The starting design is an antibody Fv directed at a DUF1871 domain-containing protein from Bacteroidota, and it sits on the target's helices mainly through its light chain. The structures are models, and every effect on binding described here comes from a calculation rather than an experiment.

Target: MNSIIEKINCILALWNPIGVPQEIAMDEYKDYGSELFKYIDNPDLLMNCLEDILINKLELEYDLTNEIHLQDLKDVRDNIIQVCKPK

Starting design: VH: EVQLVESGGGLVQPGGSLRLSCVASGFTFSRYNMNWVRQAPGKGLEWLSYIDHDSRRIYYADSVKGRFTISRDNAKNSMYLQMNSLRAEDTAVYYCVRDDDDDDDDDDDDYDESWGQGTLVTVSS VL: DIVMTQSPLSLPVTPGEPASISCRSSQSSGPKYILIVDWYLQKPGQSPQLLIYLVSKRASGVPDRFSGSGSGTDFTLKISRVEAEDVGVYYCMQTYSDPTFGQGTRLEIK

Modelled complex:
Amino acid sequence: MNSIIEKINCILALWNPIGVPQEIAMDEYKDYGSELFKYIDNPDLLMNCLEDILINKLELEYDLTNEIHLQDLKDVRDNIIQVCKPK
Amino acid sequence: EVQLVESGGGLVQPGGSLRLSCVASGFTFSRYNMNWVRQAPGKGLEWLSYIDHDSRRIYYADSVKGRFTISRDNAKNSMYLQMNSLRAEDTAVYYCVRDDDDDDDDDDDDYDESWGQGTLVTVSS
Amino acid sequence: DIVMTQSPLSLPVTPGEPASISCRSSQSSGPKYILIVDWYLQKPGQSPQLLIYLVSKRASGVPDRFSGSGSGTDFTLKISRVEAEDVGVYYCMQTYSDPTFGQGTRLEIK
């Protein structure tokens, strides 16, 4: 696993949308970074990937027509884009 | 054993130039990204520059941009820092740092970051 | 630039007792900025060494008495029982943007 994928997984764990205890959060979200990385150059596809992860894989009740939920997800997307950019 | 050995430090007058070297051994240098970090005497750490394994991505801290140039020669297992227009505030110990990069295995990853011993640069009139 | 502020700057500790070091960023908390913080130890006369990366993961060879935690703007390094070999200066570093270090915390045995 390269350090960029680990950074993406760490962003998900720090965001922690399930709300698991912090000491297990890194393990809870560790499987999604590779898929998100595939779409890093296309913000719209990256958003679709994040939506699929939240709704279908994590089975969270996110309402993407809700402006607050949508903004939270856009912020997470922007953090993922930022850590994938060269320093 | 991973080793990074910096050299080329010394005393230089303001406005002068120095070239630092970092010689690597004990690992496949051409697979790793590298950094320069400095520490002024009695002060904290400051990141300076990054170069990826194939020299395609190169970044500088604003404090050194335009004056310092990072480069590498993978055939010689070496990284360099060309420092021009040196100032008194550039006085520091300079470290080369091996970054963890492109390790794609499925193991429990132990992040493995290595630092050289440092080389002292003194800029004084 | 993101400023990382450490507290305390000097930390005298009795051997065998716990220690805690705080690192705060200048950025706002929440999903807008999700900082990733690493921790370093510089023992007297040595180069810095990585202790904790990705907020909470221990680097290779680091004893399990060291732990990292935090999110948002507040991050913490804890040592469950301080030993004499833990003496040195501790730095936090953010890796969200161009790396920036905290000013350091000097841990001393009293």

Residues are numbered sequentially along each chain. Light-chain I34, I36, L54 and V55 cover a largely nonpolar helical patch around target C10, I11, L14 and W15. At its edges, light-chain K57 forms a salt bridge with target E6, and the backbones of light-chain K32 and I34 hydrogen-bond to target N79. Heavy-chain R57 and Y59 rest on the target's C-terminal tail, while the aspartate-rich CDR-H3 makes little contact. Each variant is compared with the reference, the best design up to that point.

The first variant combines heavy-chain D100Q with light-chain I34G and I36L. Heavy-chain D100 grazes target S3. Light-chain I34 lies against target I11, L14, W15 and N79, and light-chain I36 against target K7 and C10. The variant is predicted to bind worse and is dropped. The leucine keeps the old contacts and the glutamine settles on target S3, but the glycine holds nothing, the pose shifts, and both backbone bonds to target N79 go. Removing a large nonpolar side chain from the patch is the likeliest cause.

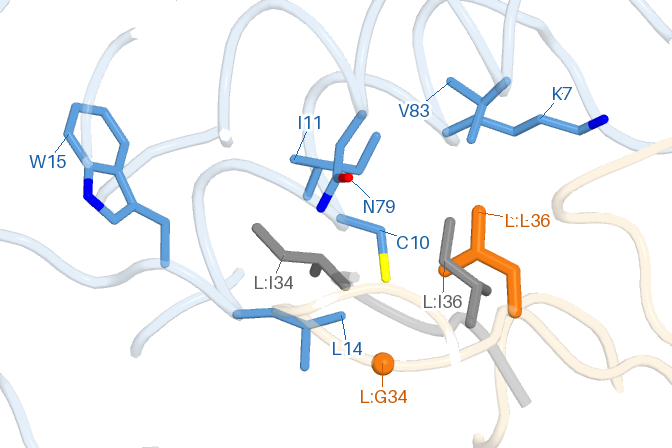
Light-chain I36L and I34G near target C10, I11, L14 and W15, with old side chains gray, new ones orange and target residues blue. In every panel, a dashed line is a polar contact in that particular model; the text counts only contacts that most of the models share.

Next come light-chain L35F, I36F and Y53L. Light-chain L35 brushes target L14, I36 meets target K7 and C10, and the framework residue Y53 just reaches target E6. This set comes out far behind in the prediction and is discarded. No reliable pose emerges, so there are no new contacts to read. A rigid ring may be too bulky at light-chain 36, though any of the swaps could contribute.

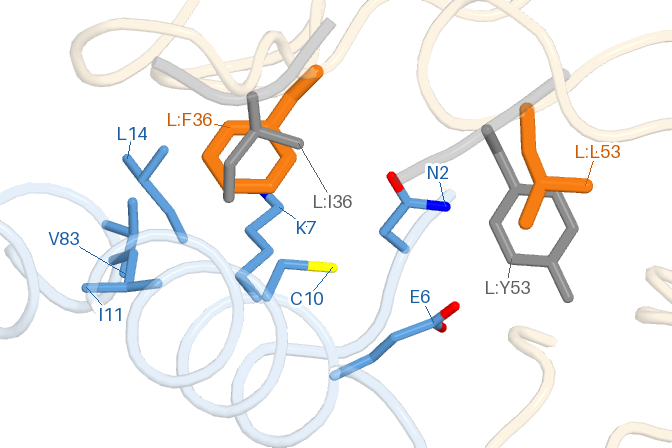
Light-chain I36F and Y53L beside target E6, K7 and C10.

Light-chain L35F is tried again, now with light-chain Y33I and S97G. All three old residues are peripheral: Y33 skims target N79, L35 target L14, and S97 target Q82. The variant is superior by the score and becomes the reference. The new residues touch the same partners just as lightly, so the contacts do not explain the gain. Glycine may let CDR-L3 bend more easily toward the target. The result also suggests that L35F alone did not sink the previous variant.

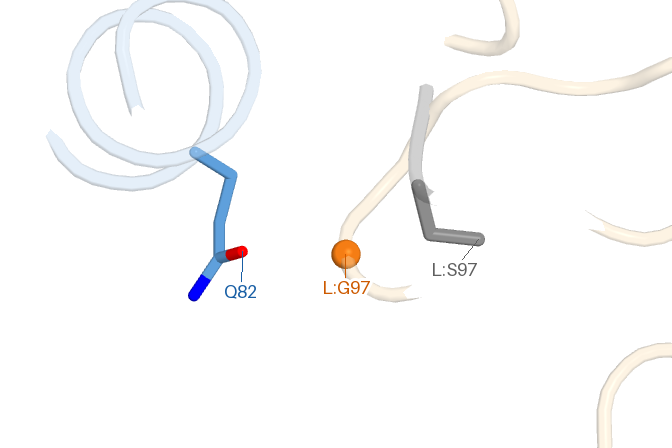
Light-chain S97G next to target Q82.

Heavy-chain D104P and light-chain T95L replace two residues with no lasting hold on the target. The pair is predicted to bind far better, and both swaps are carried forward. The pose shifts, the proline rests on target F37, and the leucine lightly touches target K7, Q82, V83 and K85. The backbone of light-chain G97 also gains a hydrogen bond to target K85. Nonpolar side chains plausibly suit the surfaces around target F37 and V83 better than the polar originals.

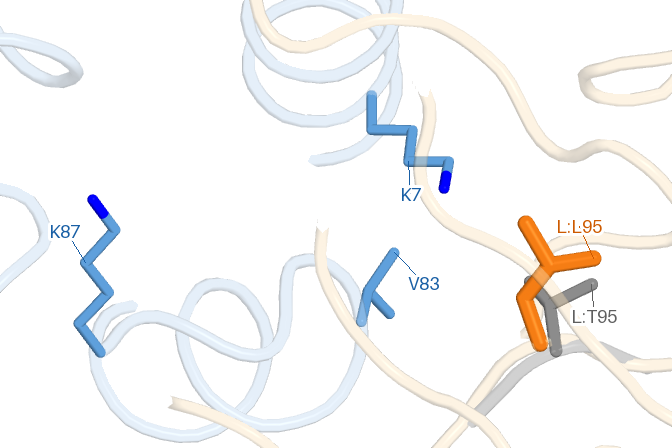
Light-chain T95L among target K7, V83 and K87.

Another variant makes light-chain I33W, I34A and G97I. Light-chain I33 only grazes target N79, I34 covers target I11, L14, W15 and N79, and G97 bonds through its backbone to target Q82 and K85. The change is computed to be strongly unfavorable and is not kept. The model finds no dependable pose. Alanine probably leaves the patch underfilled, as glycine seemed to, and a branched side chain at light-chain 97 may obstruct the close backbone approach.

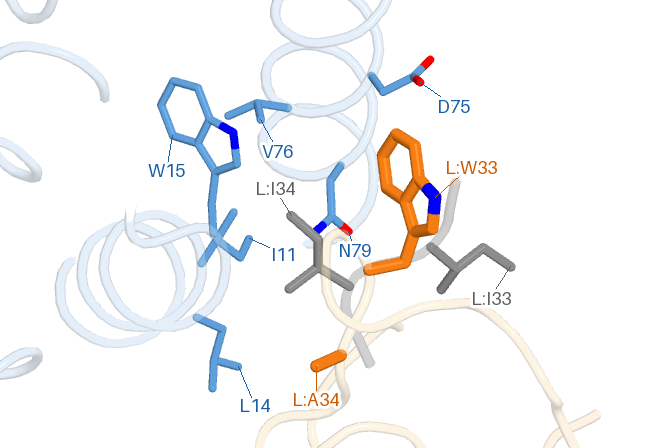
Light-chain I34A and I33W near target I11, L14, W15 and N79.

Heavy-chain P104D restores the aspartate in place of the proline on target F37, while light-chain Y96T removes a ring lying against target N79 and Q82. The prediction is about level, so the reference stands. The aspartate brushes target M1 and N2, the threonine meets target V83, and light-chain G97 loses both hydrogen bonds. Unless the swaps offset each other, neither proline nor tyrosine is essential, which hints that light-chain T95L supplied much of the earlier gain.

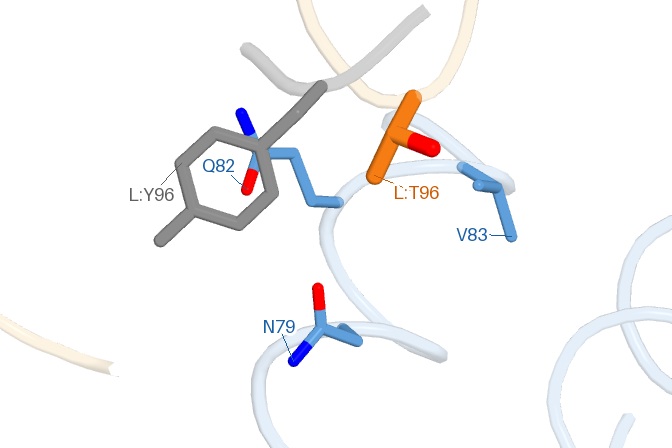
Light-chain Y96T beside target N79, Q82 and V83.

Heavy-chain D108H changes a residue with no stable contact, and light-chain V55M lengthens one that just reaches target L14. Predicted binding is essentially unchanged, and neither is adopted. The methionine sits more fully on target L14, and CDR-H3 gains backbone hydrogen bonds to target M1 and N2. These additions may be too exposed to count for much.

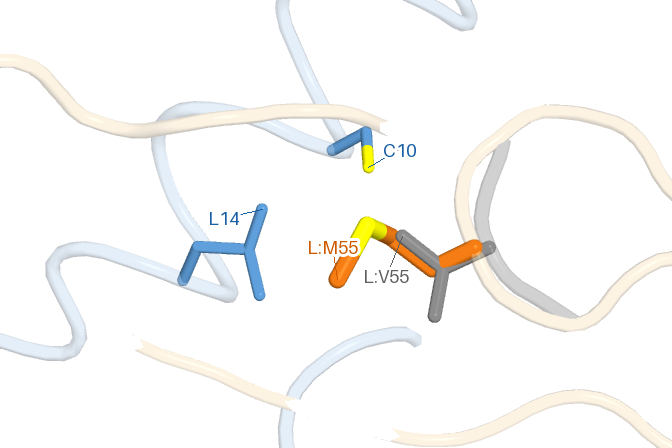
Light-chain V55M near target C10 and L14.

Heavy-chain D100L and D109N remove two negative charges. D100 lies on target S3, close to the like-charged target E6, while D109 has no regular partner. By the score this is a tie, and the reference is retained. The leucine only skims target S3, the asparagine stays free, and heavy-chain Y111 comes against target E6. Any relief of repulsion seems small or is canceled by lost packing.

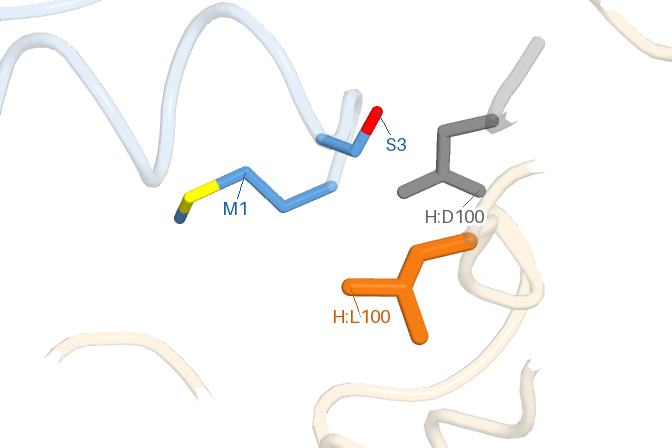
Heavy-chain D100L beside target M1 and S3.

Heavy-chain Y50W is then combined with light-chain K32G and F35N. Heavy-chain Y50 rests on target K85. Light-chain K32 lies against target D75 and bonds to target N79, and light-chain F35 grazes target L14. The variant is far inferior by the score and is set aside. The pose shifts, with the tryptophan landing on target I4. The glycine keeps the backbone bond but loses target D75, and light-chain K57 loses its salt bridge to target E6. New heavy-chain contacts apparently cannot make up for a disturbed light-chain grip.

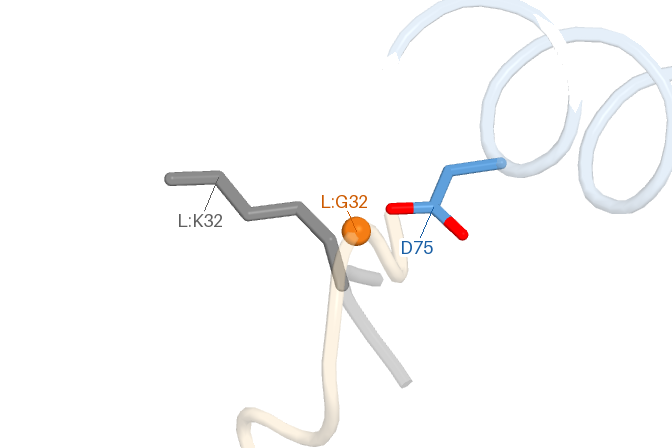
Light-chain K32G next to target D75.

Heavy-chain D107Y alters a residue that makes no consistent contact, and light-chain L95D replaces the leucine near target K7, Q82, V83 and K85. This variant is predicted to bind far worse, leaving the reference in place. The tyrosine finds no partner. The aspartate forms a salt bridge with target K7, while light-chain G97 loses its bond to target K85. Placing a charge in this partly nonpolar site probably costs more in lost hydration than the ion pair returns.

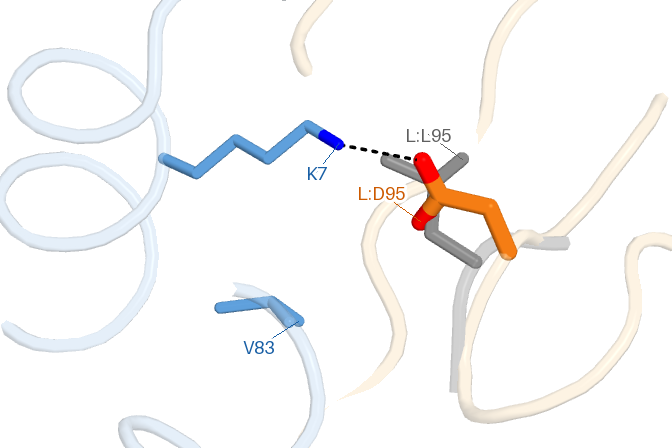
Light-chain L95D near target K7 and V83.

Heavy-chain E113S removes a charge with no steady partner, and light-chain I36V trims the residue on target C10 by one carbon. The pair comes out ahead in the prediction and becomes the reference. The serine stays off the target, but the valine touches both target C10 and L14. CDR-H3 also engages further: heavy-chain D99 pairs with target K7, D100 meets target I4, and the backbone of D103 bonds to target N2. A smaller side chain may allow closer seating, although the lost charge could also matter.

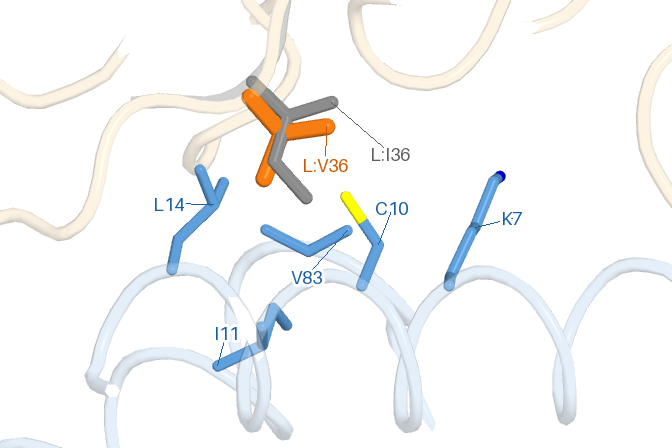
Light-chain I36V among target K7, C10, I11 and L14.

Light-chain L54E and G97E introduce two glutamates. L54 lies across target E6, K7 and C10, and G97 makes backbone bonds to target Q82 and K85. The swaps are computed to be highly unfavorable and are rejected. No trustworthy pose results. Glutamate at light-chain 54 would put a charge on a packing surface beside the acidic target E6, and light-chain 97 may lack room for so long a side chain.

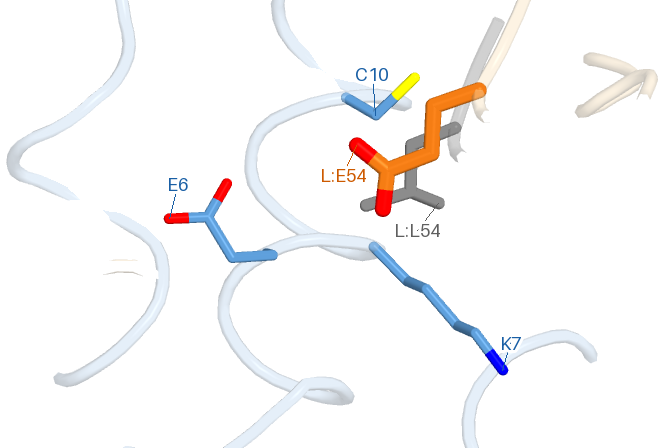
Light-chain L54E beside target E6, K7 and C10.

Heavy-chain D107G removes a side chain that brushes target M1, and light-chain V36F enlarges the one on target C10 and L14. The variant falls far behind in the prediction, and the reference holds. The glycine still brushes target M1. The ring reaches target I11, L14 and V83, but light-chain I34 loses target I11 and light-chain L95 loses target V83. Phenylalanine seems to displace its neighbors, consistent with the earlier variant that carried it here.

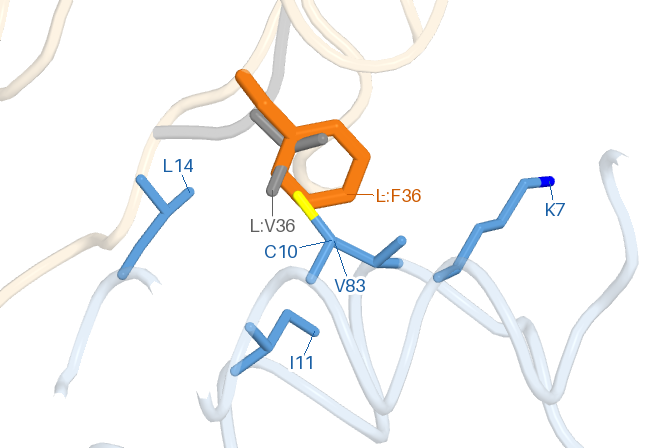
Light-chain V36F among target C10, I11, L14 and V83.

Heavy-chain D109L comes together with light-chain K32T and Y96F. Heavy-chain D109 grazes target M1, light-chain K32 meets target D75 and N79, and light-chain Y96 lies on target N79 and Q82. The set is inferior by the score and is not taken forward. The leucine rests on target M1, and the phenylalanine keeps the tyrosine's contacts. The threonine preserves the bond to target N79 but loses target D75, as glycine did. That shared loss suggests lysine suits this acidic edge, though neither variant isolates it.

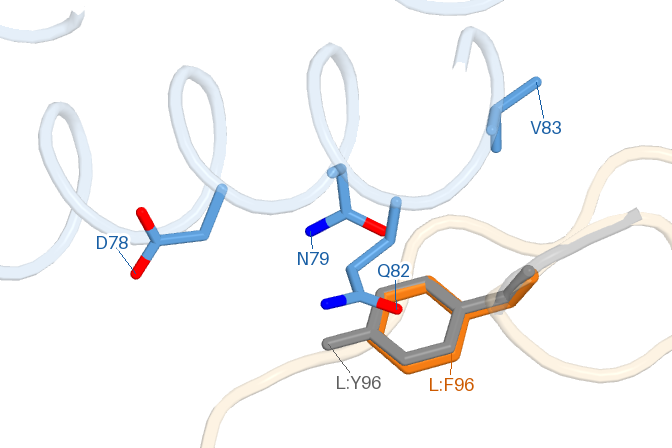
Light-chain Y96F beside target N79 and Q82.

Heavy-chain D99L and Y111R replace the aspartate paired with target K7 and the tyrosine lying on target S3 and K7. Binding is predicted to be about the same, and the reference is unchanged. The leucine makes no stable contact, the arginine skims target S3, E6 and K7, and several neighboring CDR-H3 contacts go, while the backbone of heavy-chain P104 gains a bond to target N2. This loop's contacts appear to be readily exchanged.

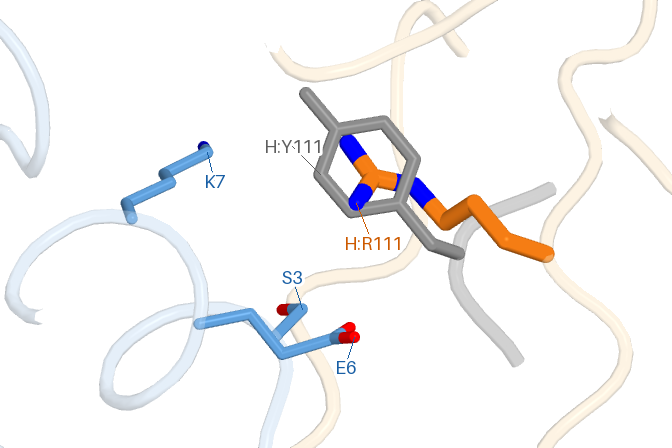
Heavy-chain Y111R near target S3, E6 and K7.

The best design overall carries heavy-chain D104P and E113S with light-chain Y33I, L35F, I36V, T95L and S97G. It has a confidently modelled interface and is predicted to bind far better than the start.

Final design: VH: EVQLVESGGGLVQPGGSLRLSCVASGFTFSRYNMNWVRQAPGKGLEWLSYIDHDSRRIYYADSVKGRFTISRDNAKNSMYLQMNSLRAEDTAVYYCVRDDDDDPDDDDDDYDSSWGQGTLVTVSS VL: DIVMTQSPLSLPVTPGEPASISCRSSQSSGPKIIFVVDWYLQKPGQSPQLLIYLVSKRASGVPDRFSGSGSGTDFTLKISRVEAEDVGVYYCMQLYGDPTFGQGTRLEIK

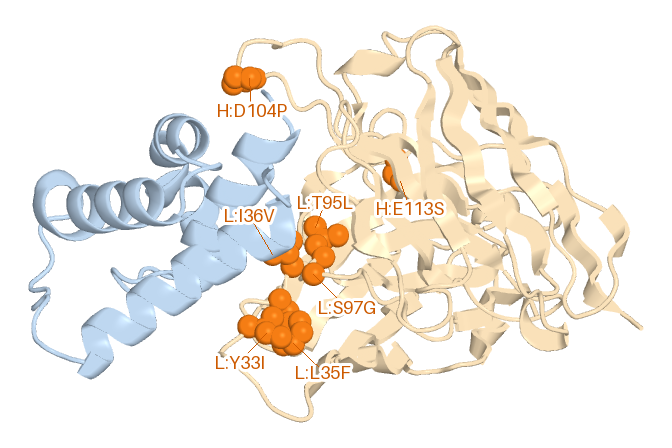
The final complex, with the target pale blue, the binder pale orange and side chains that differ from the start as orange spheres.

The predictions favor a binder that covers target C10, I11, L14, W15 and V83 with well-fitted aliphatic side chains: isoleucine at light-chain 34, a compact valine at 36, and leucines at 54 and 95. Around that core, they favor glycine at light-chain 97, whose backbone bonds to target Q82 and K85, and lysines at light-chain 32 and 57, facing target D75 and E6. Because the swaps came in groups, each preference is an inference. Light-chain 55 and 96 and the CDR-H3 positions tried look more tolerant, and extra contacts at the target's N-terminus bring no reliable predicted gain. The changes to avoid are shrinking light-chain 34, placing a ring at 36, adding bulk at 97, and putting acidic residues at 54 or 95, even where a salt bridge is on offer.